# A nanobody against a MoaD/ThiS family protein

The starting design is a nanobody that lays its CDR2 loop across the target's strands and reaches the neighbouring loops and C-terminal tail with CDR3. The target is a MoaD/ThiS family protein from *Syntrophotalea acetylenivorans*. Every structure and binding effect here is computed; none is measured.

Target: MHNTPNTEVRMFGSLHTIRRKRGLDPRVEMYVLPEGISGYALAHELDLPADKIDRVFINNTACSLDELIRPGDKVAFLSPWRPI

Starting nanobody: QVQLVESGGGSVQAGGSLRLSCAASGSTSSIKAFGWFRQAPGKEREGVAALVVEFGATYYADSVKGRFTVSLDNAKNTVYLQMNSLKPEDTALYYCAAIPTELGVSRDPSAYSYWGQGTQVTVSA

Predicted starting complex, target first:
Amino acid sequence: MHNTPNTEVRMFGSLHTIRRKRGLDPRVEMYVLPEGISGYALAHELDLPADKIDRVFINNTACSLDELIRPGDKVAFLSPWRPI
Amino acid sequence: QVQLVESGGGSVQAGGSLRLSCAASGSTSSIKAFGWFRQAPGKEREGVAALVVEFGATYYADSVKGRFTVSLDNAKNTVYLQMNSLKPEDTALYYCAAIPTELGVSRDPSAYSYWGQGTQVTVSA
């Protein structure tokens, strides 16, 4: 069984609000395979609207959504700094 | 719960620099983000800069990018706004604000729970 969570994912700003309105936790622990998952693919798996994602932080370092997230990482998705 | 006190405002000629300070006291460990806002006479309050405490992520309005820098001294619970290459249009009452929830940073003033009383910045031609 490979379902033991190994990666913490948090969502901020409008992403936080979107998760709460969907009845979902804006903080999620997930299982990530050893080969990793891109920020884009992880966002898609969490059903996050792409236009509400400004940046991803991997272990407190700002990264592009192309960067791989690996087991044990701490991930944060941040929304754009805009009124809309 | 949280008190914010701005300082460092004043008068300066165009091209000059000022550093604003915002000292936070009270339940400061609950603060997740700081924002700097400004309001010129006859204008709406607008977001200038913001900082997410946990990651140090910074945000700037396009009108101030490259000229203003926001930073945080966690040990002193003080956020700063370094303002360089000041222009007359930067003249405004500057406010510090804070968000205590994991909503994080927002450009919408209504998202901020705590506000300072403001500090005046005047830039003469």
């Amino acid at each position: 069984m490979h379902n033991t969570p190994n990666t913490e994912v948090r969502m901020f700003g409008s992403l936080h609000t979107i998760r709460r309105k969907r009845g979902l936790d804006p903080r999620v622990e997930m299982y990530v395979l050893p080969e990793g998952i891109s920020g884009y693919a992880l966002a898609h798996e969490l059903d996050l609207p792409a236009d509400k994602i400004d940046r991803v932080f991997i272990n407190n370092t700002a990264c592009s959504l192309d960067e791989l997230i690996r087991p044990g990482d701490k991930v944060a998705f941040l929304s754009p700094w805009r009124p809309i | 719960q949280v008190q914010l006190v701005e300082s460092g405002g004043g008068s300066v000629q165009a091209g000059g620099s000022l550093r604003l300070s915002c000292a936070a006291s009270g339940s400061t460990s609950s603060i997740k983000a700081f924002g700097w806002f400004r309001q010129a006479p006859g204008k709406e309050r607008e977001g200038v800069a913001a900082l997410v405490v946990e990651f140090g992520a910074t945000y700037y309005a396009d009108s101030v990018k490259g000229r203003f820098t926001v930073s945080l001294d966690n040990a002193k619970n003080t956020v700063y706004l370094q303002m360089n290459s000041l222009k007359p249009e930067d003249t405004a009452l500057y406010y510090c604000a804070a968000i205590p929830t994991e909503l994080g940073v927002s450009r919408d003033p209504s998202a901020y729970s705590y506000w300072g009383q403001g500090t005046q910045v005047t830039v003469s031609a």

Numbering is sequential along each chain, with no antibody scheme. The binder's Phe55 rests on a largely hydrophobic target patch, while Glu54 and Glu102 pair with target arginines. Leu103 sits by the target's Gly13 and His16, and Arg107 lies along its tail. Each step alters the baseline, the best design so far.

## The two binding loops

What is your verdict on A50P, Y59Q and L103F: help, hindrance or neither? A predicted hindrance, with no reliable pose. Ala50 and Tyr59 both touch the target's Trp81, and Leu103 touches its His16, so both loops are disturbed at once.

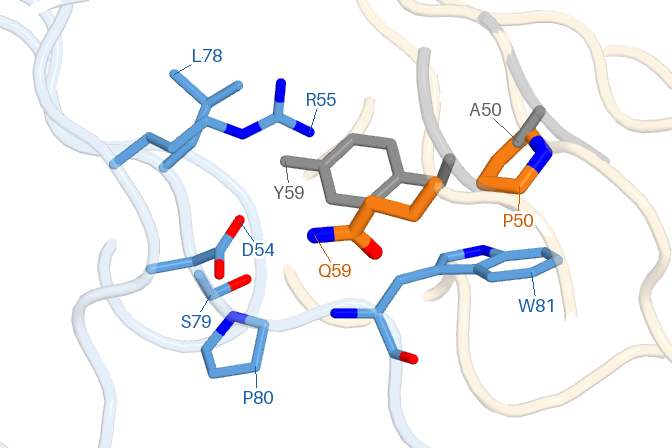
Y59Q and A50P, overlaid on the earlier pose near target Arg55 and Trp81, with old side chains gray, new ones orange and target residues blue. Each close-up shows one of several predicted models, with close polar atoms joined by dashes; the text goes by what most predictions agree on, which may be fewer bonds.

What do E102D and R107M do to affinity? They are predicted to reduce it, and the pose becomes uncertain. Glu102 forms salt bridges with the target's Arg10 and Arg27, which a shorter acid may not reach. Methionine removes the charge beside the tail.

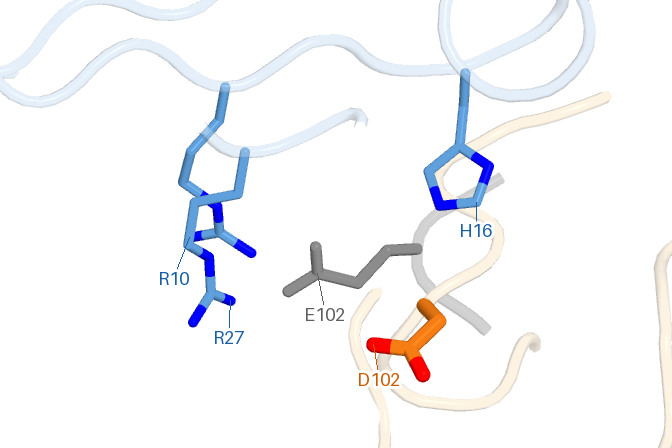
E102D with target Arg10, His16 and Arg27.

Suppose we swap in F55G, L103D and S106R: an upgrade? No, a predicted downgrade, without a dependable pose. Glycine removes the ring lying against the target's Phe12, Phe57, Asn60 and Ala76. That looks costly, though the other replacements also alter residues whose backbones bond to the target.

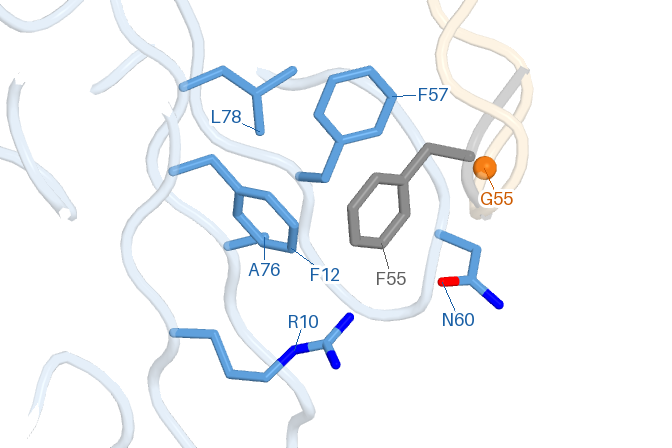
F55G, overlaid on the earlier pose, with target Phe12, Phe57, Asn60 and Ala76.

How would A57L and R107H change engagement? They weaken it in the model, which cannot settle on a placement. Ala57 touches the target's Phe57, and Arg107 runs along its Trp81, Arg82 and Pro83, a stretch that histidine may be too short to cover.

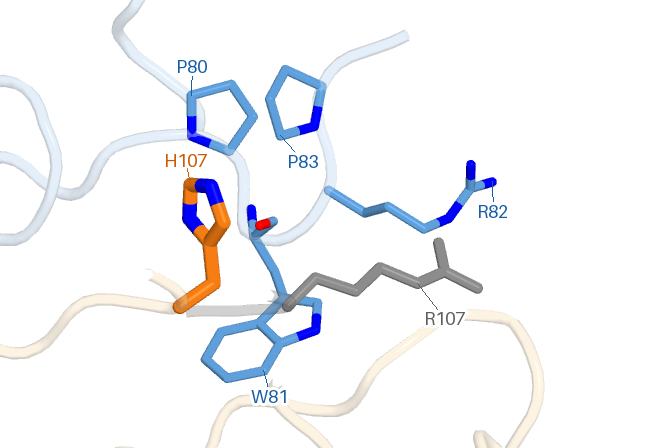
R107H with target Trp81, Arg82 and Pro83.

## CDR2 and the target's strands

Would we expect F55I with A57D to bind less well than the baseline? Yes, weaker binding is expected, with the pose in doubt. Both original residues touch the target's Phe57. Losing a flat ring and adding a charge could each spoil that greasy contact.

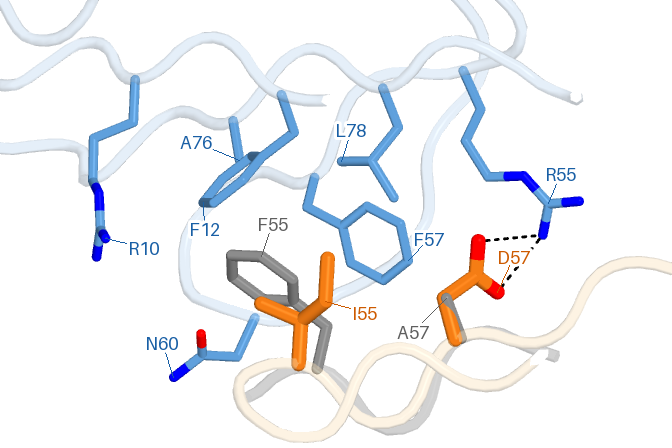
F55I and A57D with target Phe12, Arg55 and Phe57.

What is the net effect of A57G, E102S and G104A? A predicted loss, with no trustworthy pose. Ala57 loses its methyl and Glu102 its charge, while Gly104, which grazes the target's Phe12, gains bulk. We cannot separate these effects.

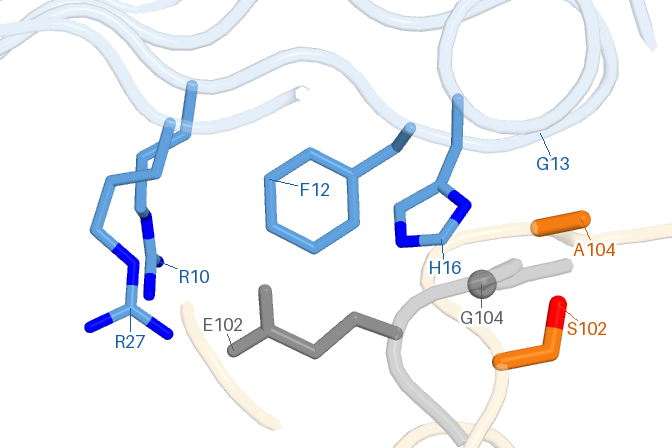
E102S and G104A, overlaid on the earlier pose, with target Arg10, Phe12 and Arg27.

Do Y59D and E102Y help or hinder? They are predicted to hinder, leaving the placement unresolved. Tyr59 lies against the target's Arg55 and Trp81, where aspartate offers little surface, and tyrosine at 102 cannot form salt bridges.

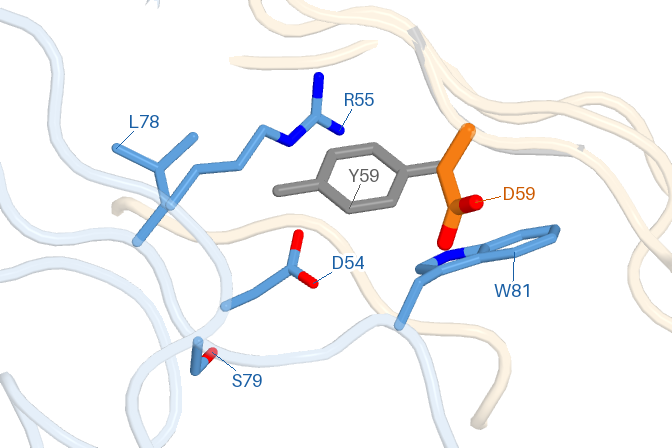
Y59D, overlaid on the earlier pose, with target Arg55 and Trp81.

What happens to affinity with E54N and Y59D? Predicted affinity falls, and the pose is again unreliable. Neutral asparagine cannot keep Glu54's salt bridge to the target's Arg10, and the Tyr59 ring is gone too.

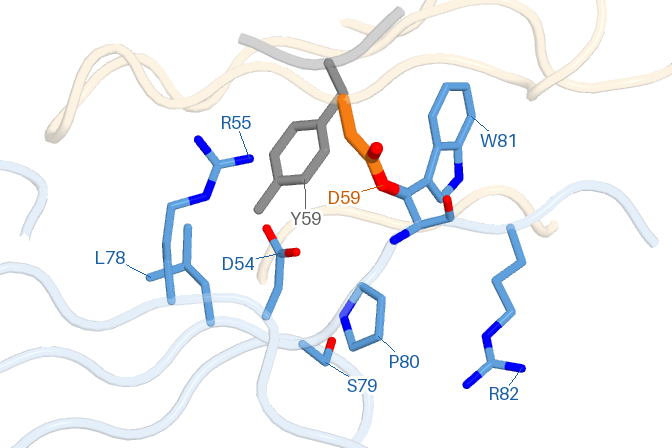
Y59D with target Asp54, Arg55 and Trp81.

## CDR3 and the surface around His16

Would G104D with V105A be an upgrade? More of a wash, by prediction. Asp104 now rests on the target's Phe12, and the Ala105 backbone hydrogen-bonds to its Trp81, where the old residues only brushed them. New contacts need not bring a gain, and the starting design remains the baseline.

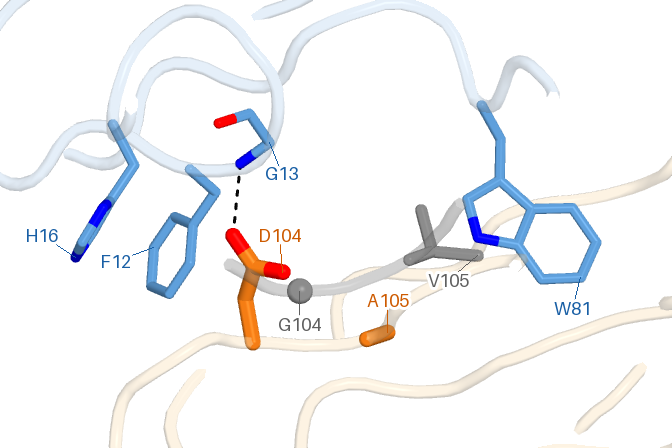
G104D and V105A with target Phe12 and Trp81.

How do A57E and E102D alter engagement? Modelled engagement weakens, with no clear pose. One replacement puts a charge beside the target's Phe57, and the other shortens the acid that reaches its arginines.

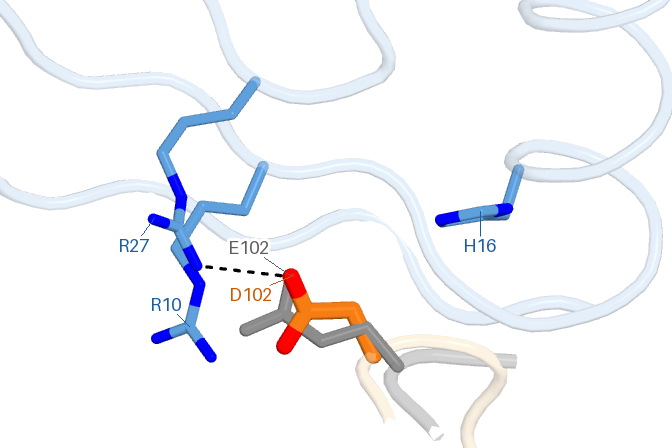
E102D with target Arg10, His16 and Arg27.

Should we anticipate poorer binding from T58P, L103R and V105I? No, better binding is predicted, and all three carry forward. Pro58 keeps the backbone hydrogen bond to the target's Arg55 and may stiffen CDR2. Arg103 keeps the backbone bond to the target's Gly13 and the contact with His16, and now also leans on Gly13. The larger Ile105 settles against the target's Trp81. Any of these could contribute.

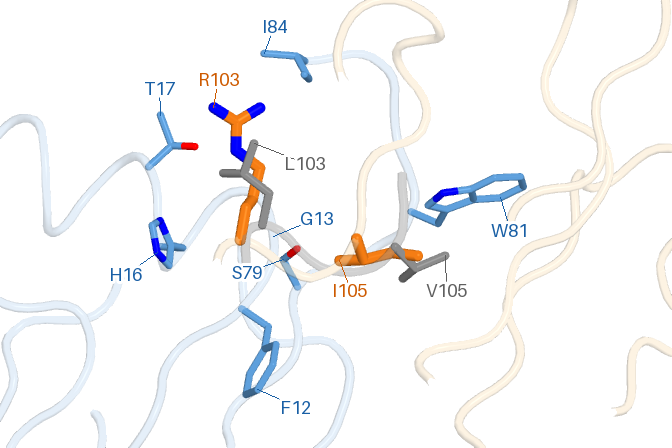
L103R and V105I with target Gly13, His16 and Trp81.

What is the net result of T101D and E102D? A predicted gain, and both join the baseline. Position 101 has no steady target contact before or after. Glu102 by now only skims the target's Phe12 and His16, whereas Asp102 sits against His16; Arg103 loses its extra contact with Gly13. E102D appeared in losing variants earlier, but it has different companions here and no salt bridges left to lose.

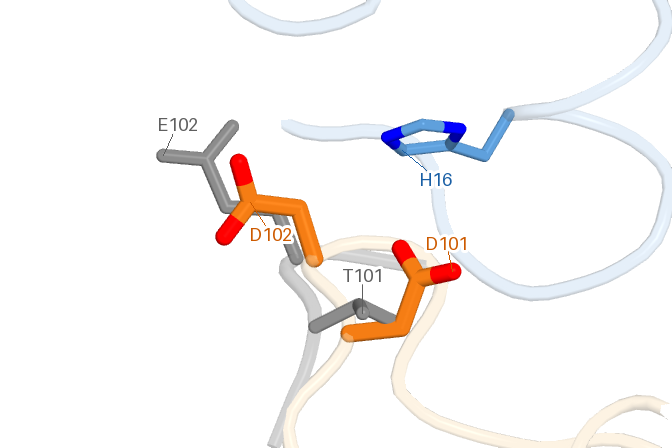
E102D and T101D with target His16.

## The target's tail

What is your verdict on I105V, R107Q and S113D? A large predicted hindrance, with no credible pose. In this baseline Ile105 only grazes the target's Gly13 and Ser79, and Ser113 has no steady contact. Arg107, spanning the tail, is therefore the likeliest loss, though it is not isolated.

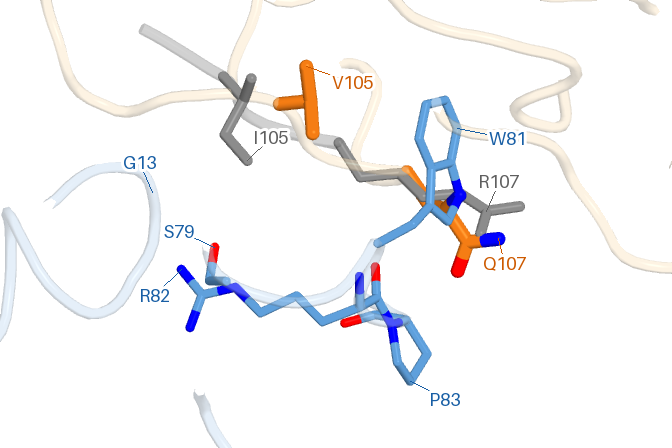
R107Q and I105V with target Gly13, Trp81, Arg82 and Pro83.

What do P58V and R107S do to affinity? They lower it in the prediction. Val58 retains the backbone bond to the target's Arg55. Ser107 still touches the same tail residues and adds a hydrogen bond to the target's Arg82 backbone. The contacts do not explain this loss.

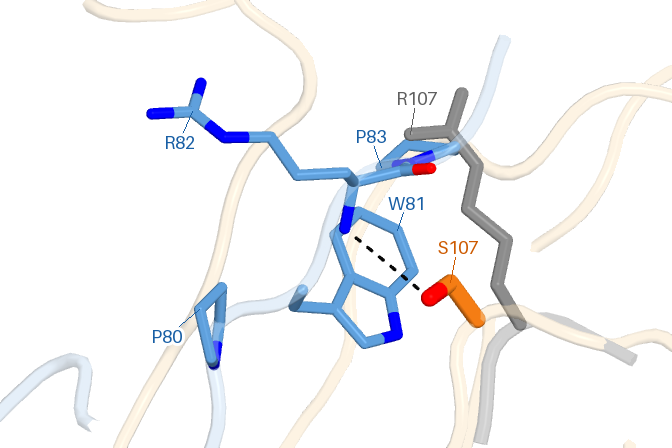
R107S with target Trp81, Arg82 and Pro83.

Suppose we try D102S and R107T: an upgrade? No, a steep predicted downgrade, and the pose is uncertain. The acid beside the target's His16 and the long side chain along its tail both give way to short, neutral ones.

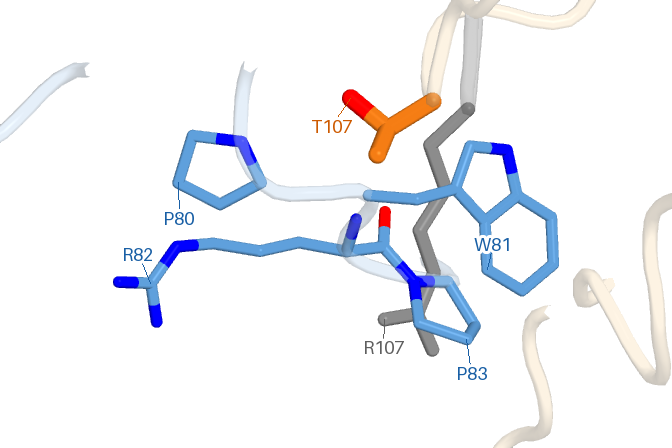
R107T with target Trp81, Arg82 and Pro83.

How would R103L, I105V and R107Q change engagement? They sharply weaken it in the model. Leu103 keeps the bond to the target's Gly13 and spreads onto its Arg10, Phe12, Pro26 and Arg27, while Val105 makes only glancing contacts. Gln107 no longer reaches the target's Pro83. Elsewhere, Tyr59 loses a hydrogen bond it has acquired to the target's Ser79 backbone, and takes over contact with target Leu78 from Phe55. The wider footprint at 103 may come with a poorer seat elsewhere.

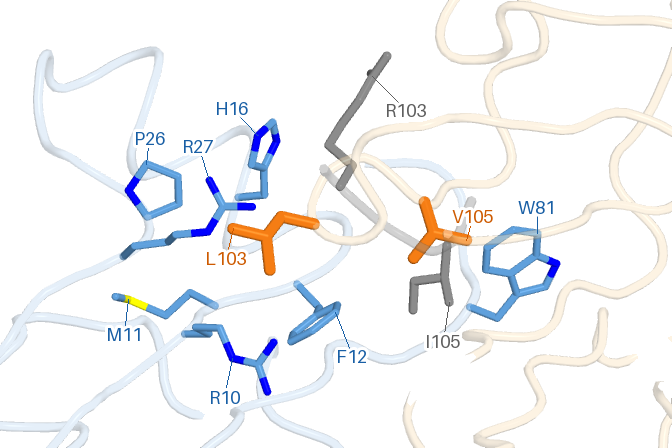
R103L and I105V with target Arg10, Phe12, His16 and Trp81.

## The loop flanks and CDR2

Would we expect G56S with P100V to bind less well? No, much better binding is expected, and both enter the baseline. Neither position contacts the target steadily, before or after, so contacts cannot explain it. Replacing a flexible glycine and a rigid proline may help the loops adopt their bound shapes.

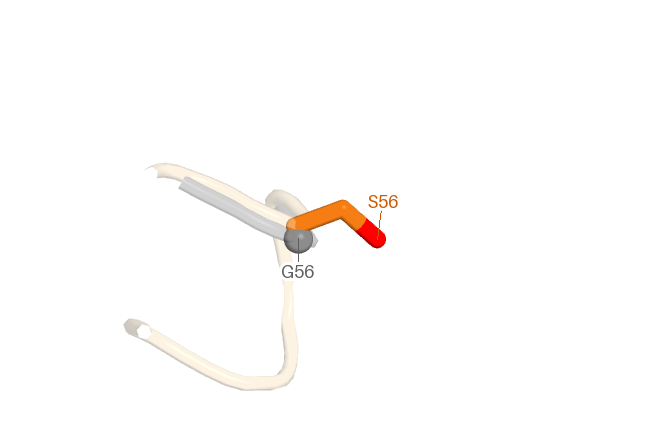
G56S, with no target residue close enough to draw.

What is the net effect of Y59F and R103H? A large predicted loss. Lacking the hydroxyl, Phe59 makes no bond to the target's Ser79, and leaves its Arg55 and Pro80 to touch Leu78 and Trp81. His103 preserves the contacts with the target's Gly13 and His16, but Asp102 comes away from His16. The hydroxyl plausibly matters, though both replacements may share the cost.

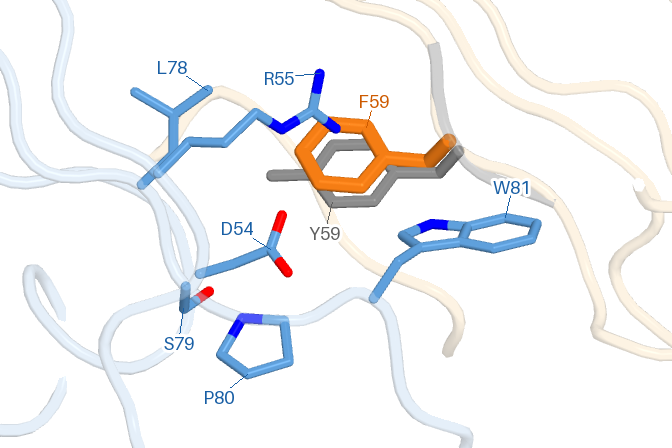
Y59F with target Arg55, Leu78, Ser79 and Trp81.

Are A57Y and I105S a help or a hindrance? Neither, by prediction, so the baseline stands. Tyr57 keeps the contact with the target's Phe57, adds its Arg55 and Leu78, and hydrogen-bonds to its Asp54. However, Pro58 and Tyr59 lose their hold on the target's Arg55, and Ser105 gives up Ile105's current contact with target Trp81. Gains and losses may cancel.

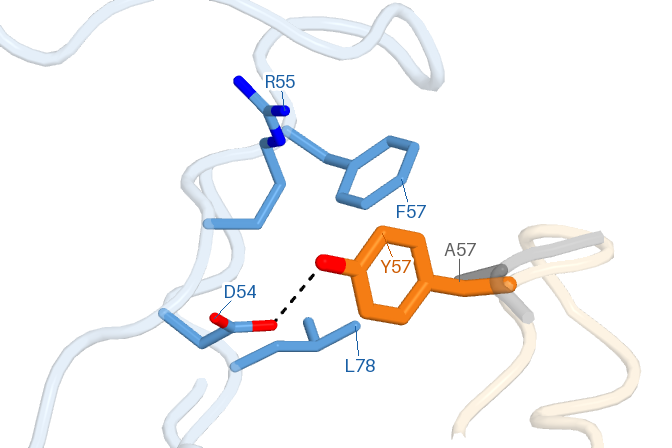
A57Y with target Asp54, Arg55, Phe57 and Leu78.

## The whole interface

The best design carries G56S, T58P, P100V, T101D, E102D, L103R and V105I. It is predicted to bind far better than the start, with a confidently modelled interface.

Final nanobody: QVQLVESGGGSVQAGGSLRLSCAASGSTSSIKAFGWFRQAPGKEREGVAALVVEFSAPYYADSVKGRFTVSLDNAKNTVYLQMNSLKPEDTALYYCAAIVDDRGISRDPSAYSYWGQGTQVTVSA

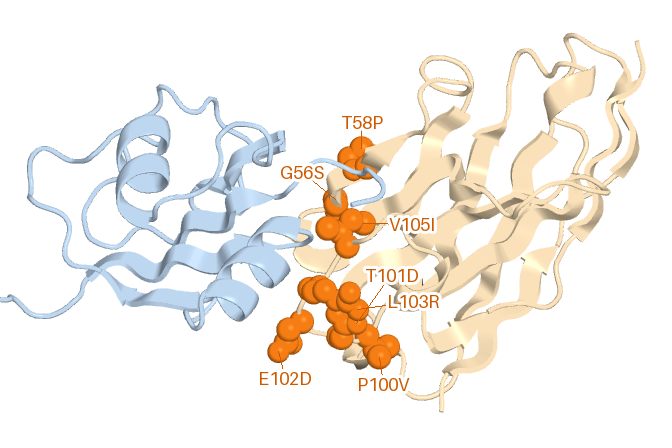
The final complex, with the target pale blue, the binder pale orange and side chains differing from the start as orange spheres.

What does this target want? Since replacements always come in groups, each preference is an inference. In CDR2, the predictions favor an aromatic ring at 55 on the target's Phe12, Phe57 and Leu78, and glutamate at 54 opposite its Arg10. They also favor proline at 58, bonding through its backbone to target Arg55, and tyrosine at 59, reaching target Ser79 and Trp81. Alanine suits 57, although tyrosine can be accommodated.

In CDR3, they favor aspartate at 102 and arginine at 103 beside the target's His16, with the backbone bond to its Gly13 intact. The target's Trp81 is a hub, met by the binder's Ala50, Tyr59, Ile105, Ser106 and Arg107. Just outside the contacts, Ser56 and Val100 are favored as a pair.

The predictions discourage acids at 57 or 59, shrinking Phe55, and replacing Tyr59 or Arg107, since every variant that does so fares worse.